Engineer: The target is an HU family DNA-binding protein from Candidatus Accumulibacter, with this sequence: MNTPELIAIVAQMTEQPRESVEDCVRTALAVIAGALSDHEVVKLAGLGRMQVRQVGVERLVRLAPHLPERYIAPHAVHFRPNRRLRAEIDFRAGEA

The starting design is a 64-residue minibinder: MPTKEELEEAAEFFAALSEAAIKRFIKEIKNNDTKDEEKIEELKKFLSDYTTILTSMKKALEKS

Computed backbone of the complex, before any changes:
Amino acid sequence: MNTPELIAIVAQMTEQPRESVEDCVRTALAVIAGALSDHEVVKLAGLGRMQVRQVGVERLVRLAPHLPERYIAPHAVHFRPNRRLRAEIDFRAGEA
Amino acid sequence: MPTKEELEEAAEFFAALSEAAIKRFIKEIKNNDTKDEEKIEELKKFLSDYTTILTSMKKALEKS
Repeated sequence: MNTPELIAIVAQMTEQPRESVEDCVRTALAVIAGALSDHEVVKLAGLGRMQVRQVGVERLVRLAPHLPERYIAPHAVHFRPNRRLRAEIDFRAGEA
Repeated sequence: MPTKEELEEAAEFFAALSEAAIKRFIKEIKNNDTKDEEKIEELKKFLSDYTTILTSMKKALEKS
């Protein structure tokens, strides 16, 4: 399920204007992206938590000839499912 | 037409996103010395929309 699909389903089930639902969803995502950009942990109730982790070594980089060198380290967003979600995933796979 | 299961999944995901955003808003207002009426107004608008949508989702699930 992607963002447009989520917006469509929520708008349909609530009979709310798609624009209002879209604004709400996109605002929440922007706020979450901001928190992650600040290296804050984001907990998603019923799903798990997201956190930013350094995944590579710091490297000296010049982005353009006229700019000074600066140290840059690569980061990634890491998602850890909560225990309930992991157990449910395993259980449903066993029922297939 | 979405199934009841699809409606429930969408509602759960929407609630999780919204709760995370609300917690971040509150943290920013408390921890940031921003006496910025703009940030408070953003939170108020978000809460109004969220409450309306959530109430309607609950009603839709009860009819399914």

How does it sit on the target?

Analyst: Its two helices have no reliable placement. All structures and binding effects here are inferred by computation, not measured.

Engineer: The first round makes the binder replacements F25W and F46M. What happens?

Analyst: The predicted effect is negative. A ring grows in helix 1 and another gives way to a flexible chain in helix 2, but neither design docks clearly enough to show why that hurts.

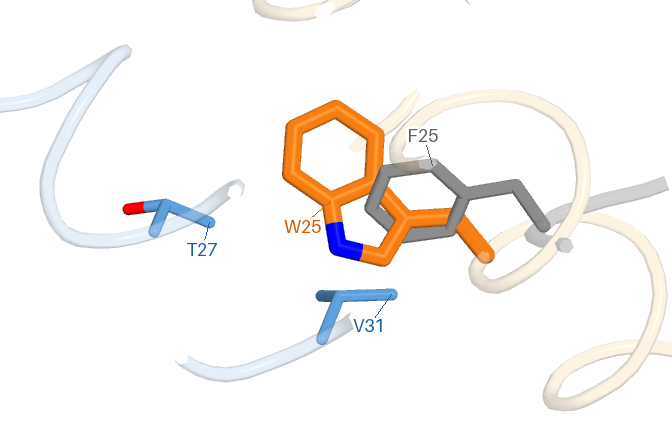
F25W near target Thr27 and Val31, with the old side chain gray, the new one orange and target residues blue. Dashes in these pictures mark polar contacts in a single prediction; the text follows the consensus of the predictions, so the two can differ.

Engineer: Back on the starting design, what about R24W?

Analyst: The modelled interface deteriorates. Helix 1 trades a positive charge for a bulky aromatic, and the placement stays uncertain.

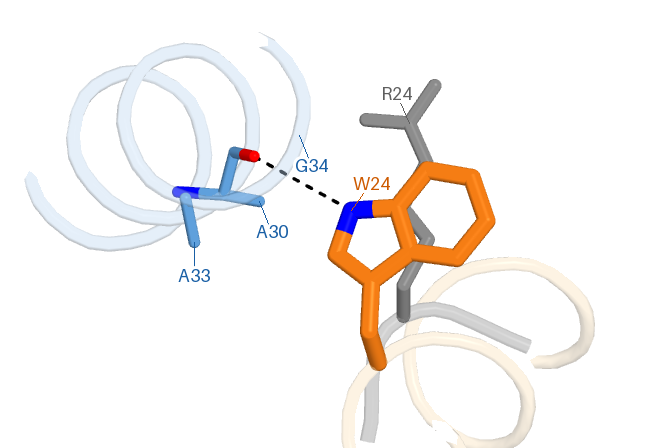
R24W with target Ala30, Ala33 and Gly34, the old binder laid onto the new pose.

Engineer: And L61K?

Analyst: Its predicted effect is negative. A charge replaces a hydrophobic side chain late in helix 2, with no dependable contacts to explain the result.

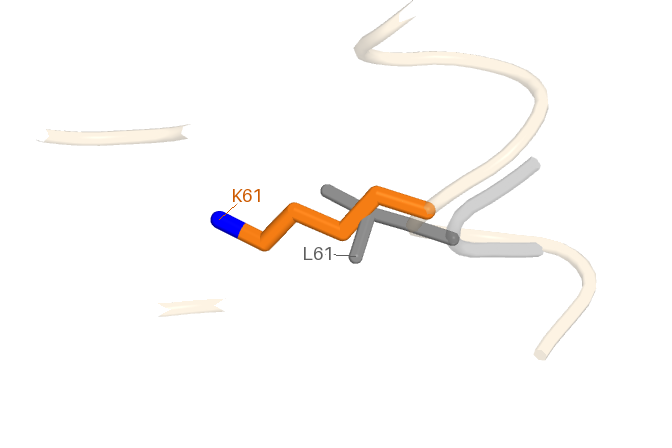
L61K, with no target residue near enough to draw.

Engineer: How do L17M, R24I and K45R do together?

Analyst: They make the modelled interface deteriorate. With both helices changed and the docking unresolved, no single replacement can be blamed.

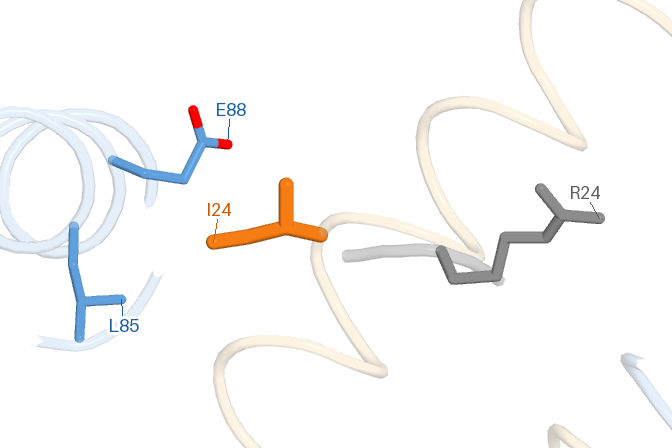
R24I with target Leu85 and Glu88, the old binder overlaid on the new pose.

Engineer: What about L7F with F46A?

Analyst: The predicted effect is again negative. Helix 1 gains a ring and helix 2 loses one, without settling the binder anywhere.

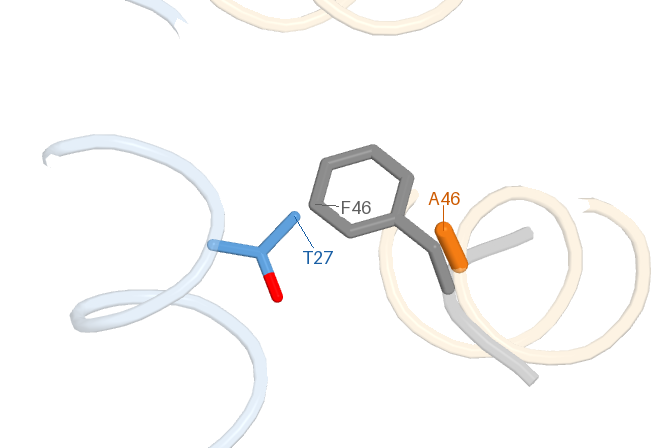
F46A with target Thr27, the old binder overlaid on the new pose.

Engineer: And A10F with F14M?

Analyst: The modelled interface deteriorates. This effectively moves a phenylalanine one turn along helix 1, but its partners remain unknown.

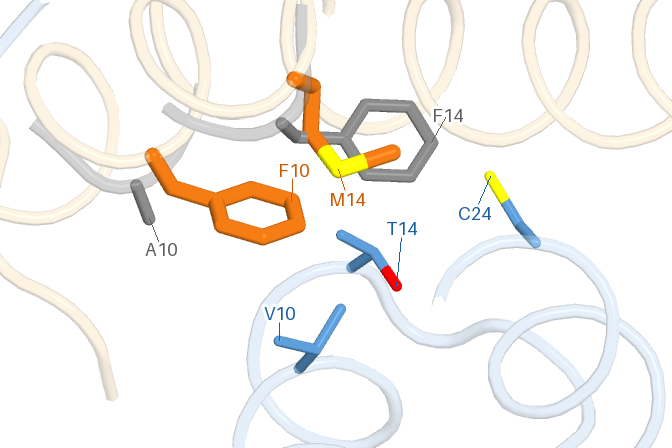
An overlay of A10F and F14M with target Val10, Thr14 and Cys24.

Engineer: What does P2I with R24I give?

Analyst: A negative predicted effect, with no trustworthy contacts to interpret. Isoleucines replace a loop proline and the helix 1 arginine. The starting design remains the running best.

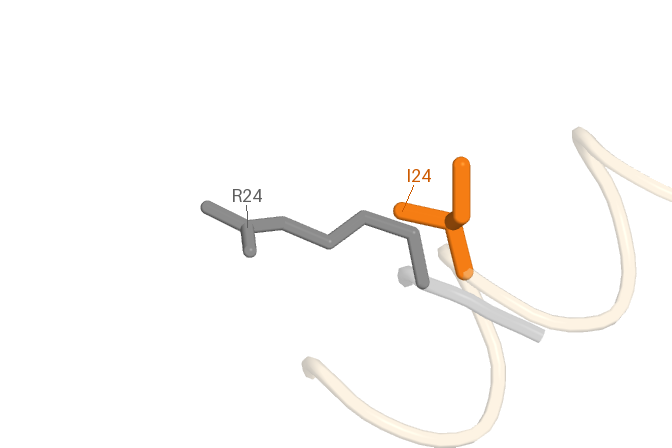
R24I, with no target residue within drawing distance.

Engineer: What about S56A?

Analyst: The modelled interface improves, and this becomes the running best. The binder now has a defined pose, with its Ala56 in helix 2 against target Thr14. Alanine favors helices and has no hydroxyl to bury, which may explain the gain.

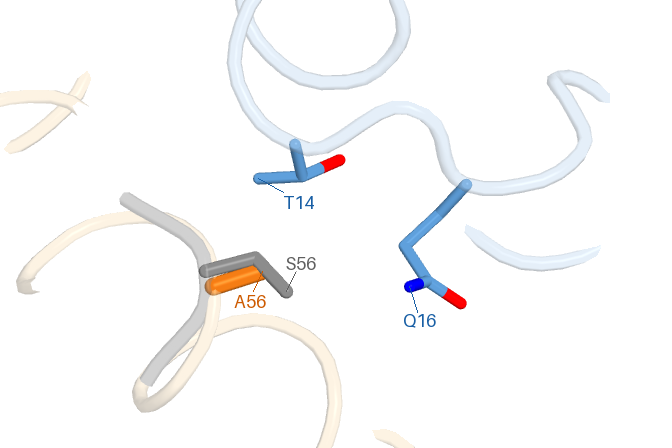
S56A beside target Thr14 and Gln16.

Engineer: Keeping that, what does M57V do next door?

Analyst: The predicted effect is strongly negative. Binder Met57 rests on target Met13 and Thr14, whereas with valine the whole pose becomes uncertain. A short, branched side chain probably cannot match methionine's reach, and it suits a helix less well.

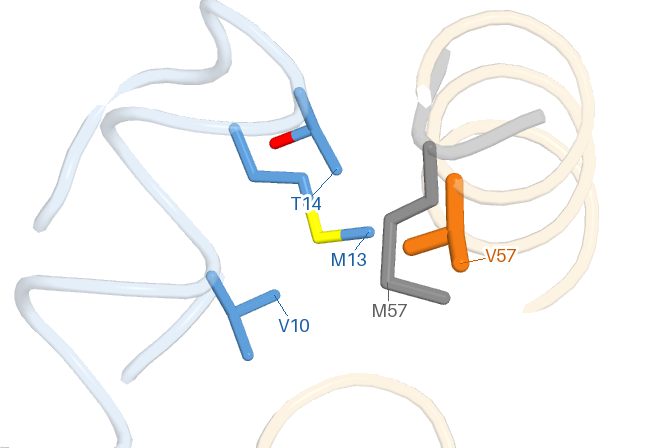
M57V with target Val10, Met13 and Thr14.

Engineer: How about L7M with F25Y?

Analyst: The modelled interface improves greatly, and both join the running best. These helix 1 positions keep their target partners, Met13 for position 7 and Val31 for position 25. Elsewhere, binder Leu17 picks up target Ile32, while binder Phe14 leaves target Val10. That suggests the helix settles differently, though neither replacement can be credited alone.

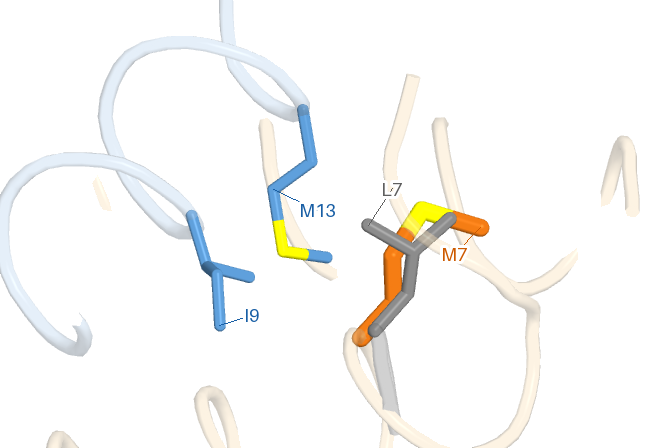
L7M near target Ile9 and Met13.

Engineer: What happens with E19Y?

Analyst: The modelled interface deteriorates sharply. Binder Glu19 in helix 1 only grazes target Ala45, and tyrosine finds no lasting partner. So small a contact change does not explain so large a loss.

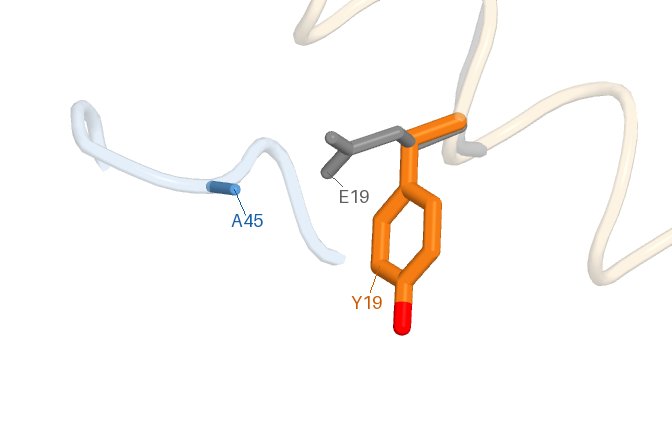
E19Y with target Ala45.

Engineer: And P2A with A56H?

Analyst: The predicted effect is strongly negative, and the pose is no longer reliable. In the running best, the binder's loop residue Pro2 lies against target Ile9 and Gln12, and its Ala56 against target Thr14. Losing the proline ring could matter, as could crowding by histidine, but this round cannot separate them.

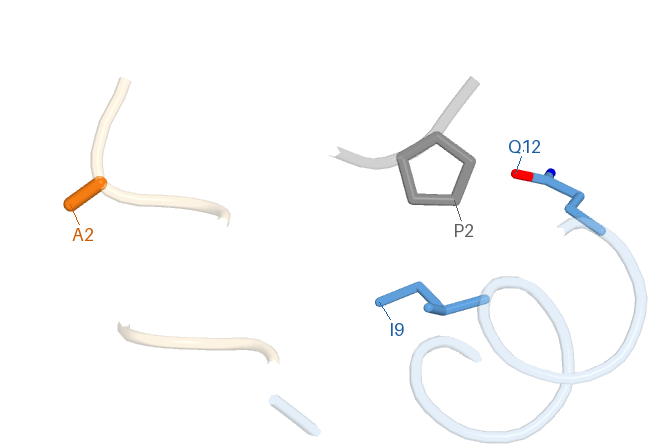
P2A near target Ile9 and Gln12, the variant laid onto the earlier pose.

Engineer: What about A10I with R24Y?

Analyst: The modelled interface deteriorates badly, and the docking turns uncertain. Beforehand, binder Ala10 meets target Met1 and Ile9, while binder Arg24 lies along target Val31 and Ala35 and forms a salt bridge with Asp38. Tyrosine cannot supply that charge, and isoleucine may be too bulky at position 10. Either could unseat helix 1.

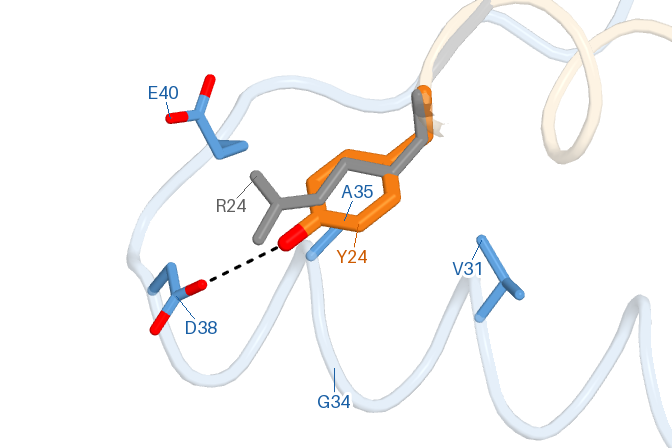
R24Y with target Val31, Gly34, Ala35, Asp38 and Glu40.

Engineer: How does A20M fare?

Analyst: Its predicted effect is strongly negative. Binder Ala20 in helix 1 touches target Ile32; methionine keeps that contact and also reaches the target's strand residues Val42 and Leu44. The added contacts do not explain the loss, though the longer chain may strain a close fit.

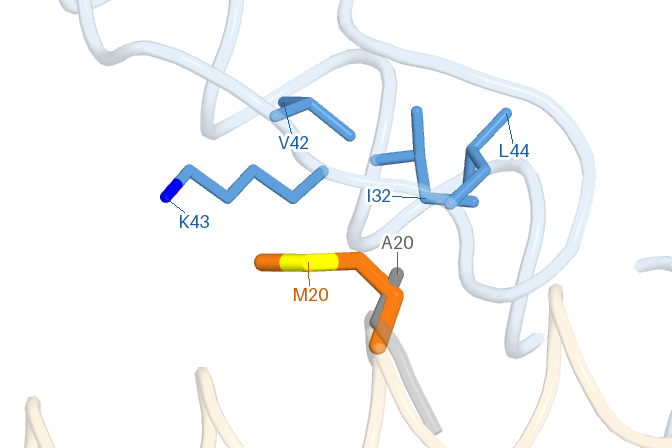
A20M with target Ile32, Val42, Lys43 and Leu44.

Engineer: What about A15F, L17I and L61I?

Analyst: The modelled interface improves, so all three enter the running best. In helix 1, binder Ala15 has no consistent partner, but Phe15 reaches Ala45 in a target loop. Binder Ile17 keeps leucine's contacts with target Leu29 and Ile32 and adds Ala28. Position 61 in helix 2 stays on target Met13. Broader nonpolar packing is a plausible cause, with each replacement's share unknown.

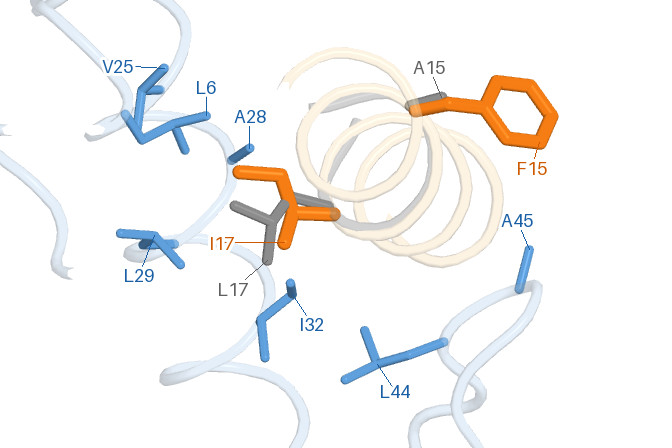
L17I and A15F with target Leu6, Val25, Ala28, Leu29, Ile32, Leu44 and Ala45.

Engineer: And E6A, Y50F and I53V on that design?

Analyst: Together their predicted effect is negative. Binder positions 6 and 50 just brush target Ile9 and Cys24, respectively, before and after. The clearer change is in helix 2, where binder Ile53 sits against target Val21 and Cys24 but valine only skims Val10 and Thr14. That lost packing may be responsible.

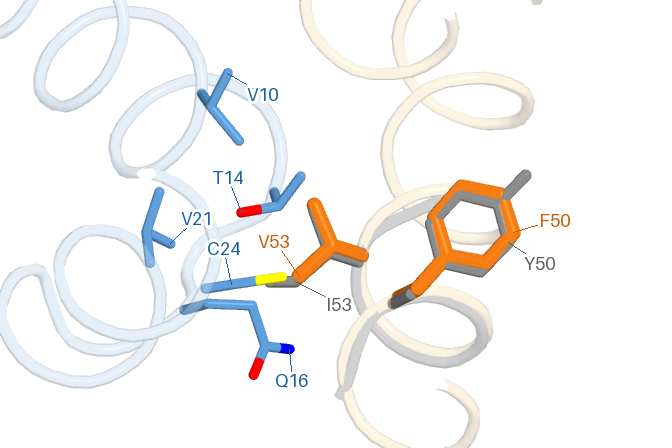
I53V and Y50F with target Val10, Thr14, Gln16, Val21 and Cys24.

Engineer: What do E9Y, F14L and I17V give?

Analyst: The modelled interface deteriorates markedly. Binder position 9 stays on target Met1. Binder Phe14 covers target Cys24 and Val25, whereas leucine hardly reaches Val25, and valine at position 17 loses target Leu29. The binder's Ala10 and Phe13 also lose target Ile9 and Leu47, respectively. Binder Arg24 gains a salt bridge to target Glu40, and binder Glu28 escapes the like charge of target Asp38, but thinner packing along helix 1 seems to outweigh both.

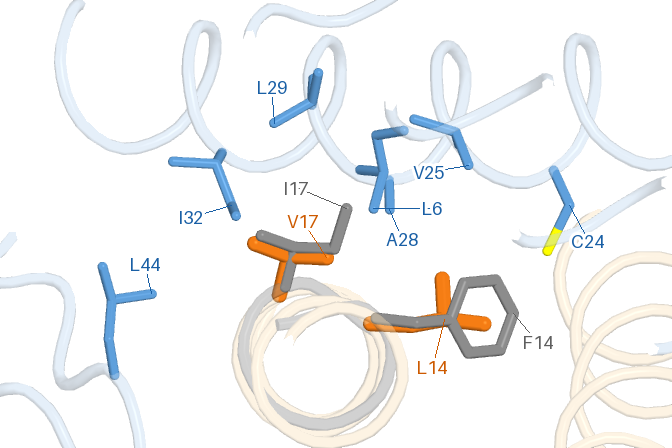
I17V and F14L with target Leu6, Cys24, Val25, Ala28, Leu29, Ile32 and Leu44.

Engineer: Which design is best overall?

Analyst: The one carrying L7M, A15F, L17I, F25Y, S56A and L61I. Its modelled interface is confidently placed and improves greatly on the start.

Its sequence is: MPTKEEMEEAAEFFFAISEAAIKRYIKEIKNNDTKDEEKIEELKKFLSDYTTILTAMKKAIEKS

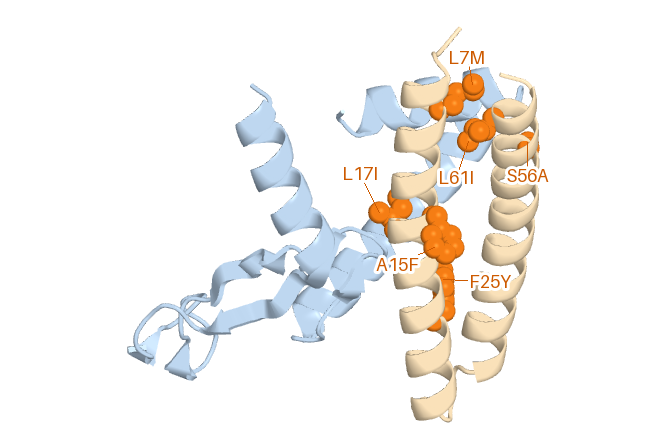
The final complex, with the target pale blue, the binder pale orange and side chains that differ from the start as orange spheres.

Engineer: What does this target want from a binder?

Analyst: The predictions favor a broad hydrophobic face with well-matched side chain sizes. At its center, the binder's aromatic Phe13 covers target Met1, Leu6 and Leu47, while its Phe14, Ile17, Phe46 and Ile53 cover the target helix from Val21 to Ile32. Binder Met7, the long Met57 and Ile61 surround target Met13, and the binder's Phe15 and Tyr25 rings meet target Ala45 and Val31. At the edge, positive binder Arg24 and Lys27 pair with target Asp38 and Glu40.

The predictions also favor small alanines at binder positions 20 and 56, facing target Ile32 and Thr14. They argue against valine at 57, tyrosine at 19 and tryptophan at 24 and, less certainly because those replacements come in groups, against shrinking 14, 17 or 53. Methionine at 20 is also best avoided: touching more of the target need not improve predicted binding.